# Side-chain swaps at a nanobody interface with TusC

Target, the bacterial sulfurtransferase complex subunit TusC: MSETVAVLMRKAPYGSVYTAEGFRSMMGIGVFELDISVVFVDDGVYALAKGQNPAALDMKPLGEGFPMLPDFGVTKFYVHEGSLQERGLTQDDLVMNVEMVDDTGVAHVLRSCGVVLPF

Starting nanobody: QVQLQESGGGLVQAGSSLRLACAATGSISDIDALGWYRQAPGKQRGMVAIINSLGGTRYADSVKGRFTISRDNAKNTVYLQMNSLKPEDTATYYCHAFEIPPVGGGYGLPMYWGQGTQVTVSS

Backbone model:
């Protein structure tokens, strides 16, 4: 467990730095060949939502960066299905393919990691 | 805000070395990660080497031990030293940069690409 890191994405990209700092942490950690699992819950699921007009929806350029993270060694992406459903989102609304997980799945991923970095 | 210009490509024989350079306008100290990608005709663009702001590096398996990425912040330049070149290394090589703004507000991830430099390795 101690060699595995979870990056827990909880906050929406609007009005805060949390999404960008989570992304920066993934790039900073991934190149060192650590086992990283990225988990999106609650408002964090908006980080992956397909963008619209940049003036009204600032998420599009940052969302375009997530599909490149496998090049940085970050390959495991989990999205809480309930959080998507509560927000009216489906897999088709996301910029990349992810593993959909329920409450039990989220808990399992987080428990299997030695370190959790919340954002 | 950041423009990237590659140089150092050319036609060489298998086994030769080349050093690619990517010069940036603006300070690369504002860049969270820099990298080299390559694309051969008929293939998808793929990662070759990346270097992050902490100095960590990552290489594609096909180039490990032969290629070295480095950066010189004083010259605003990132380099790719390519040794023991093979015909399979023939491609257009692109410099790429990620810049994450330090200020909150949900702004995007400025991503920059150079225009590419051709490397051709003959057998």
């Amino acid at each position: 467990m101690s060699e595995t890191v979870a990056v827990l994405m909880r906050k929406a990209p609007y009005g805060s730095v949390y999404t960008a700092e989570g992304f920066r942490s993934m790039m900073g950690i991934g190149v060192f060949e650590l086992d990283i699992s990225v988990v999106f819950v609650d408002d964090g699921v908006y980080a992956l939502a397909k963008g619209q007009n940049p003036a009204a929806l600032d998420m599009k350029p940052l969302g375009e960066g997530f599909p490149m993270l496998p090049d940085f060694g970050v390959t495991k992406f989990y999205v809480h299905e309930g959080s998507l459903q509560e927000r009216g989102l489906t897999q088709d609304d996301l910029v990349m393919n992810v593993e959909m997980v329920d409450d039990t799945g989220v808990a399992h991923v987080l428990r299997s990691c030695g370190v959790v970095l919340p954002f | 805000q950041v423009q990237l210009q590659e140089s150092g490509g050319g036609l060489v024989q298998a086994g030769s070395s080349l050093r690619l350079a990517c010069a940036a306008t603006g300070s690369i100290s504002d860049i969270d990660a820099l990298g080299w990608y390559r694309q051969a005709p008929g293939k998808q663009r793929g990662m070759v080497a990346i270097i992050n702001s902490l100095g960590g590096t990552r290489y594609a398996d096909s180039v490990k031990g032969r290629f070295t990425i480095s950066r010189d912040n004083a010259k605003n330049t990132v380099y790719l030293q390519m040794n023991s070149l093979k015909p399979e290394d023939t491609a257009t090589y692109y410099c790429h940069a990620f810049e994450i703004p330090p200020v909150g507000g949900g702004y995007g991830l400025p991503m920059y690409w150079g225009q590419g430099t051709q490397v051709t390795v003959s057998s």

The site spans two helical stretches of the target, around F23, R24 and M27 and around M68, D71 and F72, plus neighboring loops. Numbering is sequential along each chain. All structures and binding outcomes here come from computational prediction, not from measurement. Each design is built on, and compared with, the best so far, called the reference.

## CDR3 and its surroundings

I100V+P110A ranks better than the start and becomes the reference. I100 packs against target R24 alone, whereas V100 also reaches F23 and L62, a hydrophobic patch suited to an aliphatic side chain. Neither proline nor alanine at 110 makes steady contact, and the credit cannot be divided between the swaps.

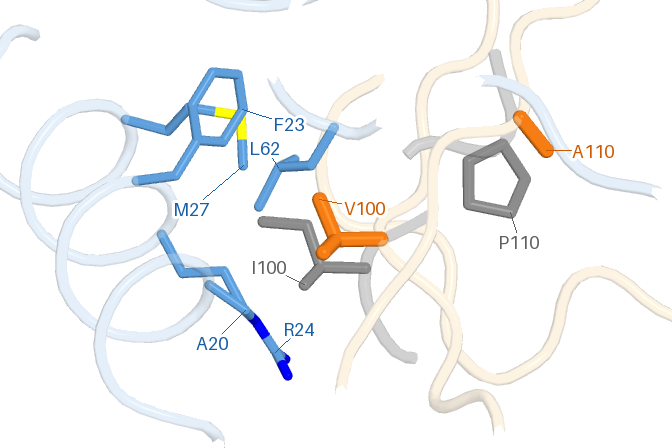
I100V+P110A near target F23, R24 and L62, with old side chains gray, new ones orange and target residues blue. In every panel, a dashed line is a polar contact in that particular model; a bond that most other predictions lack is treated as absent in the text.

V100A+P101R is expected to hurt and is dropped. A100 makes a backbone hydrogen bond to target R24 but gives up valine's packing, while R101 meets target M59 as proline does. Alanine may be too small for the patch.

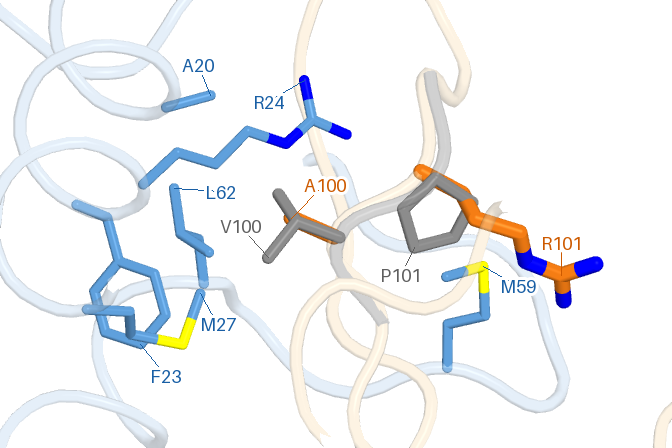
V100A+P101R beside target F23, R24, M59 and L62.

G105R+G106P leaves the ranking about level, so the reference stays. Position 105 goes from grazing target G15 to grazing D58, and P106 only brushes S16 and M59, where glycine has no steady partner.

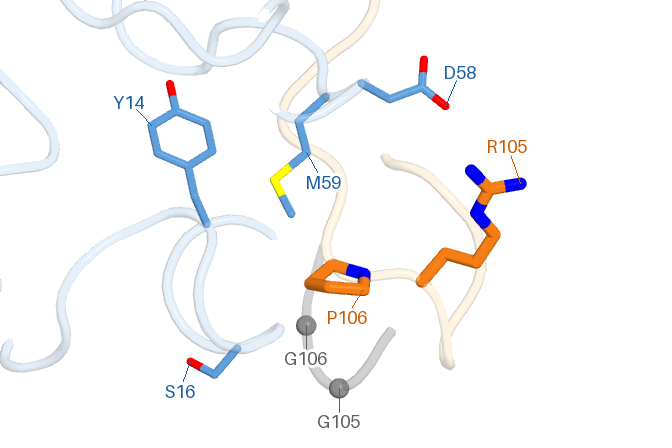
G105R+G106P near target S16, D58 and M59, with the old binder laid onto the new pose.

## CDR2

L54F+T57A makes no clear predicted difference and is not kept. F54 loses leucine's faint contact with target G28, and A57 skims V31 as threonine does. Both positions appear peripheral.

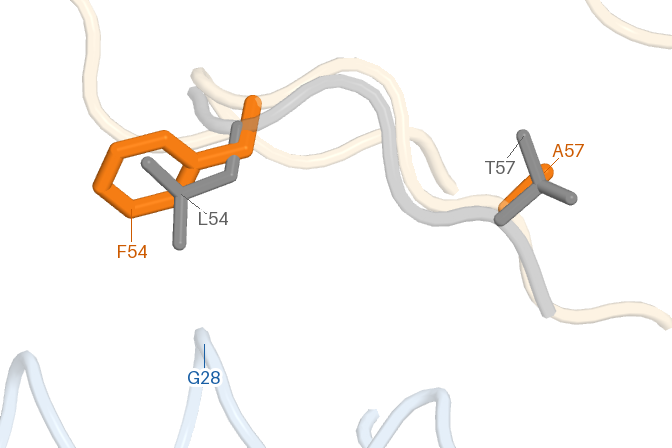
L54F+T57A with target G28.

## CDR3 along the target helix and loops

With V100I+G105M, the modelled interaction is essentially unchanged, and the reference stands. I100 keeps target F23 and R24, trades L62 for M27 and adds a backbone hydrogen bond to R24; M105 finds no steady partner. Either branched side chain seems acceptable at 100.

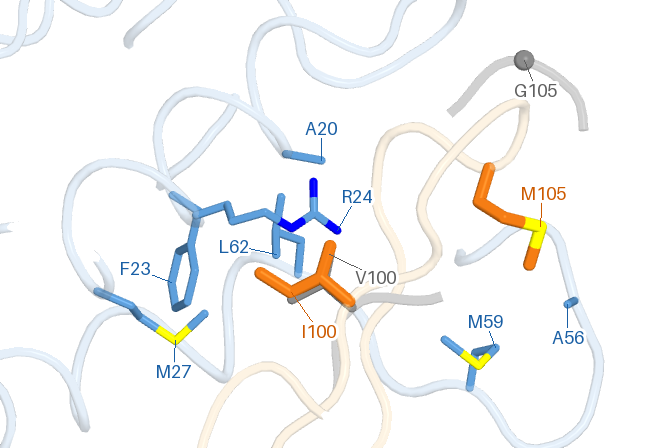
V100I+G105M near target F23, R24, M27 and L62.

G106R+L109P is less likely to bind, by the model, and is set aside. R106 gains packing on target M59. P109 packs on target F23, L62 and G65 but loses leucine's backbone hydrogen bond with K60. Proline has no amide hydrogen to donate, which may explain the loss.

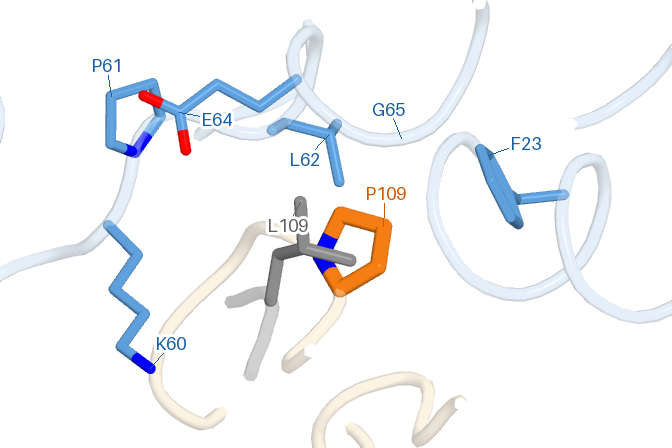
L109P among target F23, K60, L62 and G65.

P102L+G105R ranks about the same and is not adopted. L102, like proline, has no steady contact here. R105 forms a backbone hydrogen bond with target G15, without evident benefit.

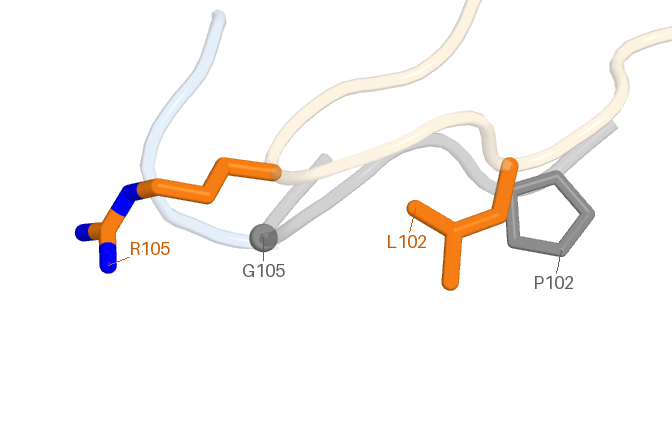
G105R+P102L, with no target residue close enough to be drawn.

## CDR1, CDR2 and the CDR3 glycines

A33P+G105A brings a predicted loss and is discarded. P33 adds target M27 to alanine's contact with F72, and A105 loses glycine's light touch on G15. The pose shifts and binder D32 loses its salt bridge with target R24, perhaps because proline constrains CDR1.

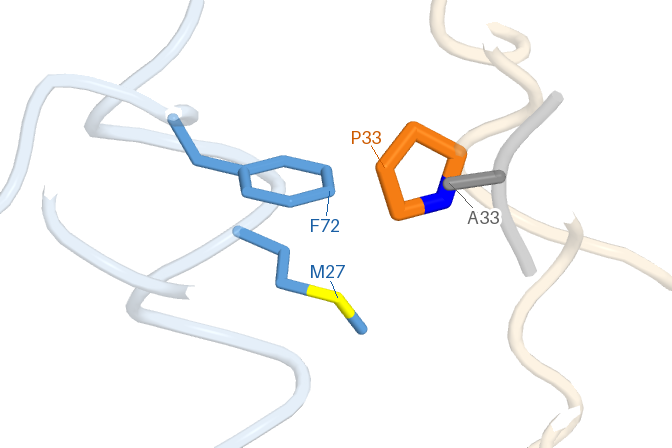
A33P against target M27 and F72.

D32S+R58E ranks far worse and is dropped. Neutral S32 cannot replace the salt bridge with target R24. E58 keeps target V31 but loses arginine's packing on F72 and G73 and its hydrogen bond to the D71 backbone. A negative charge near that aspartate is probably unfavorable too, though either swap could dominate.

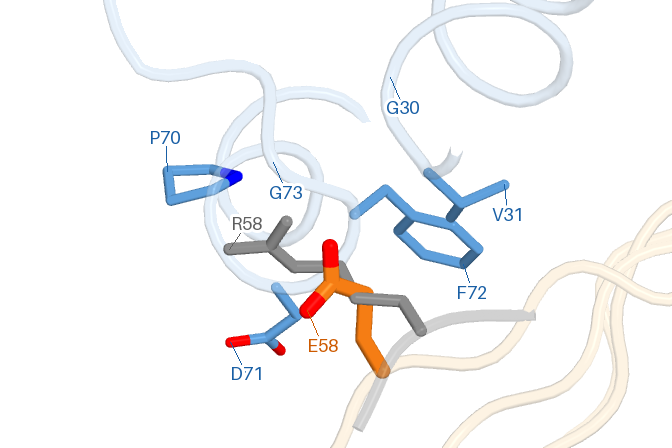
R58E near target V31, D71, F72 and G73.

G56K+G108D weakens the modelled interaction, leaving the reference in place. K56 packs on target F32, where glycine only grazes V31, and D108 loses glycine's light contacts with target M59, K60 and L62. The pose shifts, and binder N52 loses its hydrogen bonds to the target's M27 and G28 backbone. Either glycine may permit a close fit that a side chain disturbs.

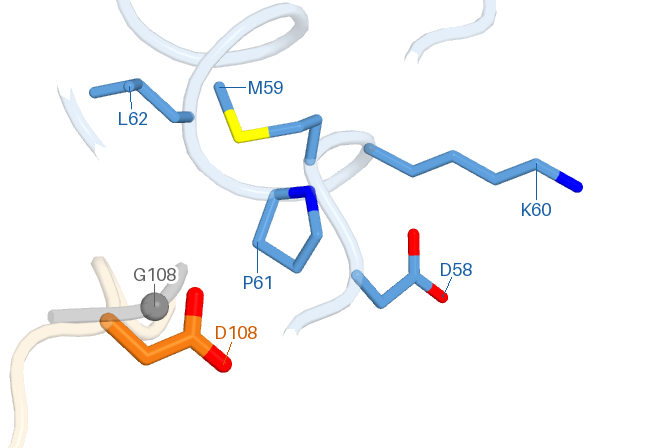
G108D beside target M59, K60 and L62.

R58Y+G108E gives a large predicted loss and is not kept. Y58 packs broadly, from target V31 and E33 to D71, F72 and G73, but lacks arginine's hydrogen bond to the D71 backbone. E108 packs on target K60 without forming a salt bridge. Both replacements of R58 forfeit that hydrogen bond, suggesting it matters, although an acid at 108 is also suspect.

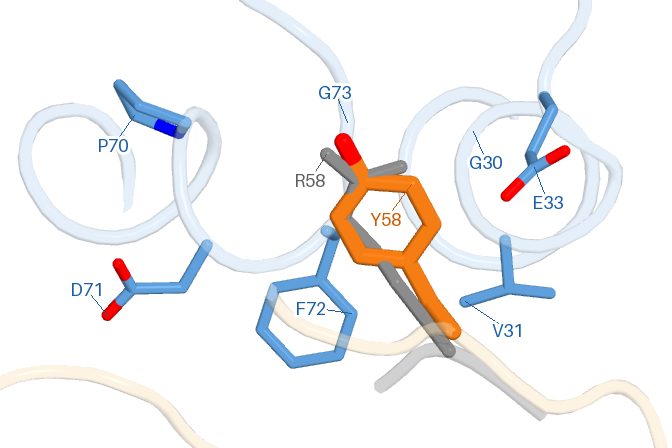
R58Y near target V31, E33, D71 and F72.

## CDR3 across the K60 loop and helical faces

L109Y+M111D is more likely to bind, by the model, and becomes the reference. Y109 retains leucine's backbone hydrogen bond with target K60 and extends its packing to P61 and L62. D111 trades methionine's contact with target M68 for a salt bridge with K60. The broader ring and the complementary charge plausibly both contribute.

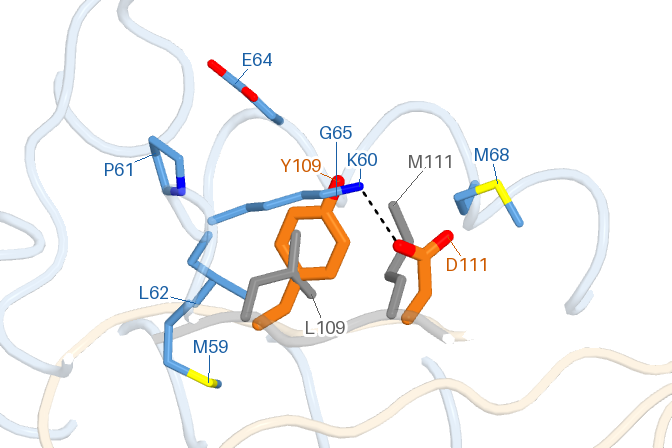
L109Y+M111D around target K60, P61, L62 and M68.

F98L+P102L strengthens the modelled interaction, and both swaps are carried forward. L98 keeps target M27 and M68 and exchanges F23 for F72, remaining in hydrophobic surroundings. L102 packs on target A20, E21 and R24, where proline only grazes R24. Since P102L makes no steady contact in its earlier pairing, its value probably depends on the surrounding loop.

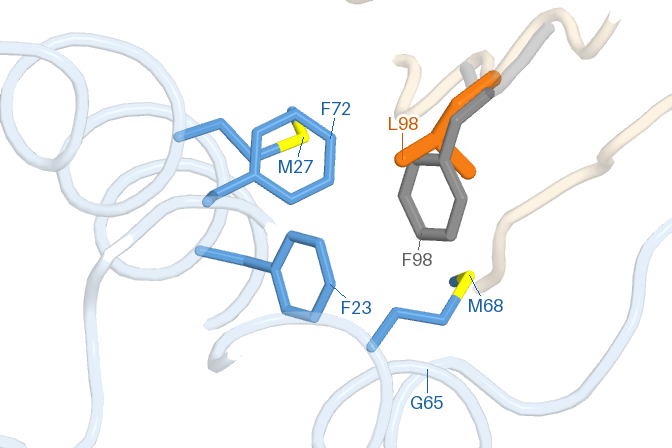
F98L among target F23, M27, M68 and F72.

T57N+Y107I is predicted to be neutral, so the reference holds. N57 skims target V31 much as threonine does. I107 replaces tyrosine's glancing contacts with packing on target P13, Y14, P54 and A55 and a backbone hydrogen bond with L62. The contacts do not explain why this brings no gain.

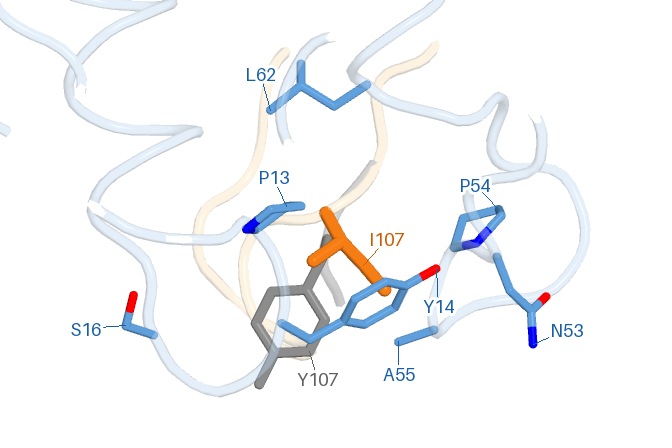
Y107I near target P13, Y14, P54, A55 and L62.

L102W+Y109Q is expected to hurt greatly and is discarded. W102 loses leucine's packing on the target helix, perhaps being too bulky. Q109 keeps the backbone hydrogen bond with target K60 but loses tyrosine's contacts with P61, E64 and M68, suggesting that the bond alone is not enough.

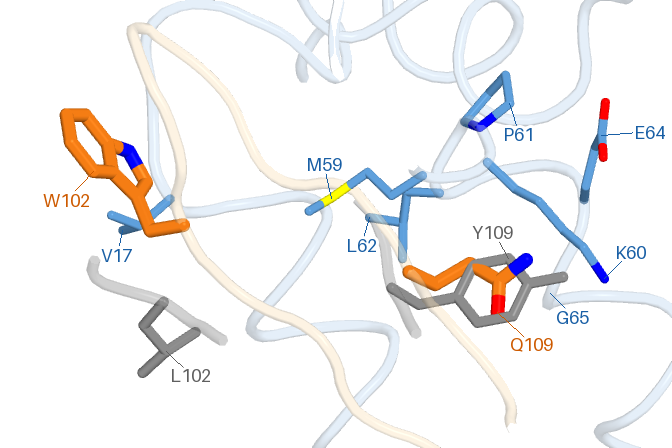
Y109Q+L102W near target V17, K60, P61 and E64.

## The interface as a whole

The best design carries F98L+I100V+P102L+L109Y+P110A+M111D. It ranks far better than the start, and its predicted interface is confident.

Its sequence: QVQLQESGGGLVQAGSSLRLACAATGSISDIDALGWYRQAPGKQRGMVAIINSLGGTRYADSVKGRFTISRDNAKNTVYLQMNSLKPEDTATYYCHALEVPLVGGGYGYADYWGQGTQVTVSS

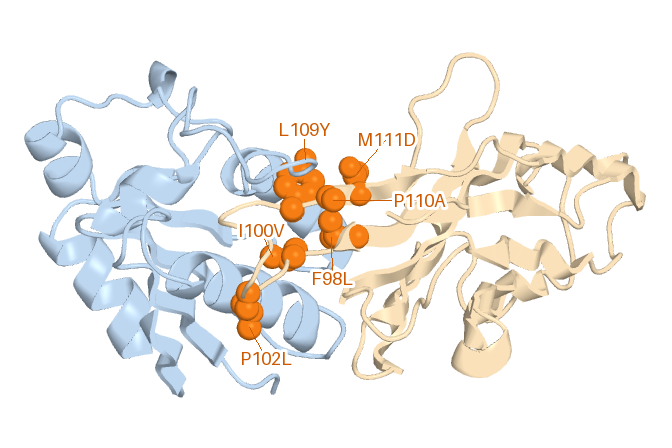
The whole final complex, with the target pale blue, the binder pale orange and side chains that differ from the start as orange spheres.

Although paired swaps leave individual contributions uncertain, the predictions favor medium-sized aliphatic side chains in CDR3: leucine at 98 against target M27, M68 and F72, valine or isoleucine at 100 against F23 and R24, and leucine at 102 along A20, E21 and R24. At the target's K60 loop they favor tyrosine at 109, with its backbone hydrogen bond intact, and aspartate at 111.

They also favor keeping the binder's polar anchors: D32 paired with target R24, N52 bonded to the M27 and G28 backbone, and Y37 and R58 bonded to D71. Binder positions 54, 57 and 107 seem tolerant of the swaps tried. The changes to avoid, by the model, are those found in poorer designs, notably replacing D32 or R58, proline at 33 or 109, lysine at 56, an acid at 108, alanine at 100, tryptophan at 102 and glutamine at 109.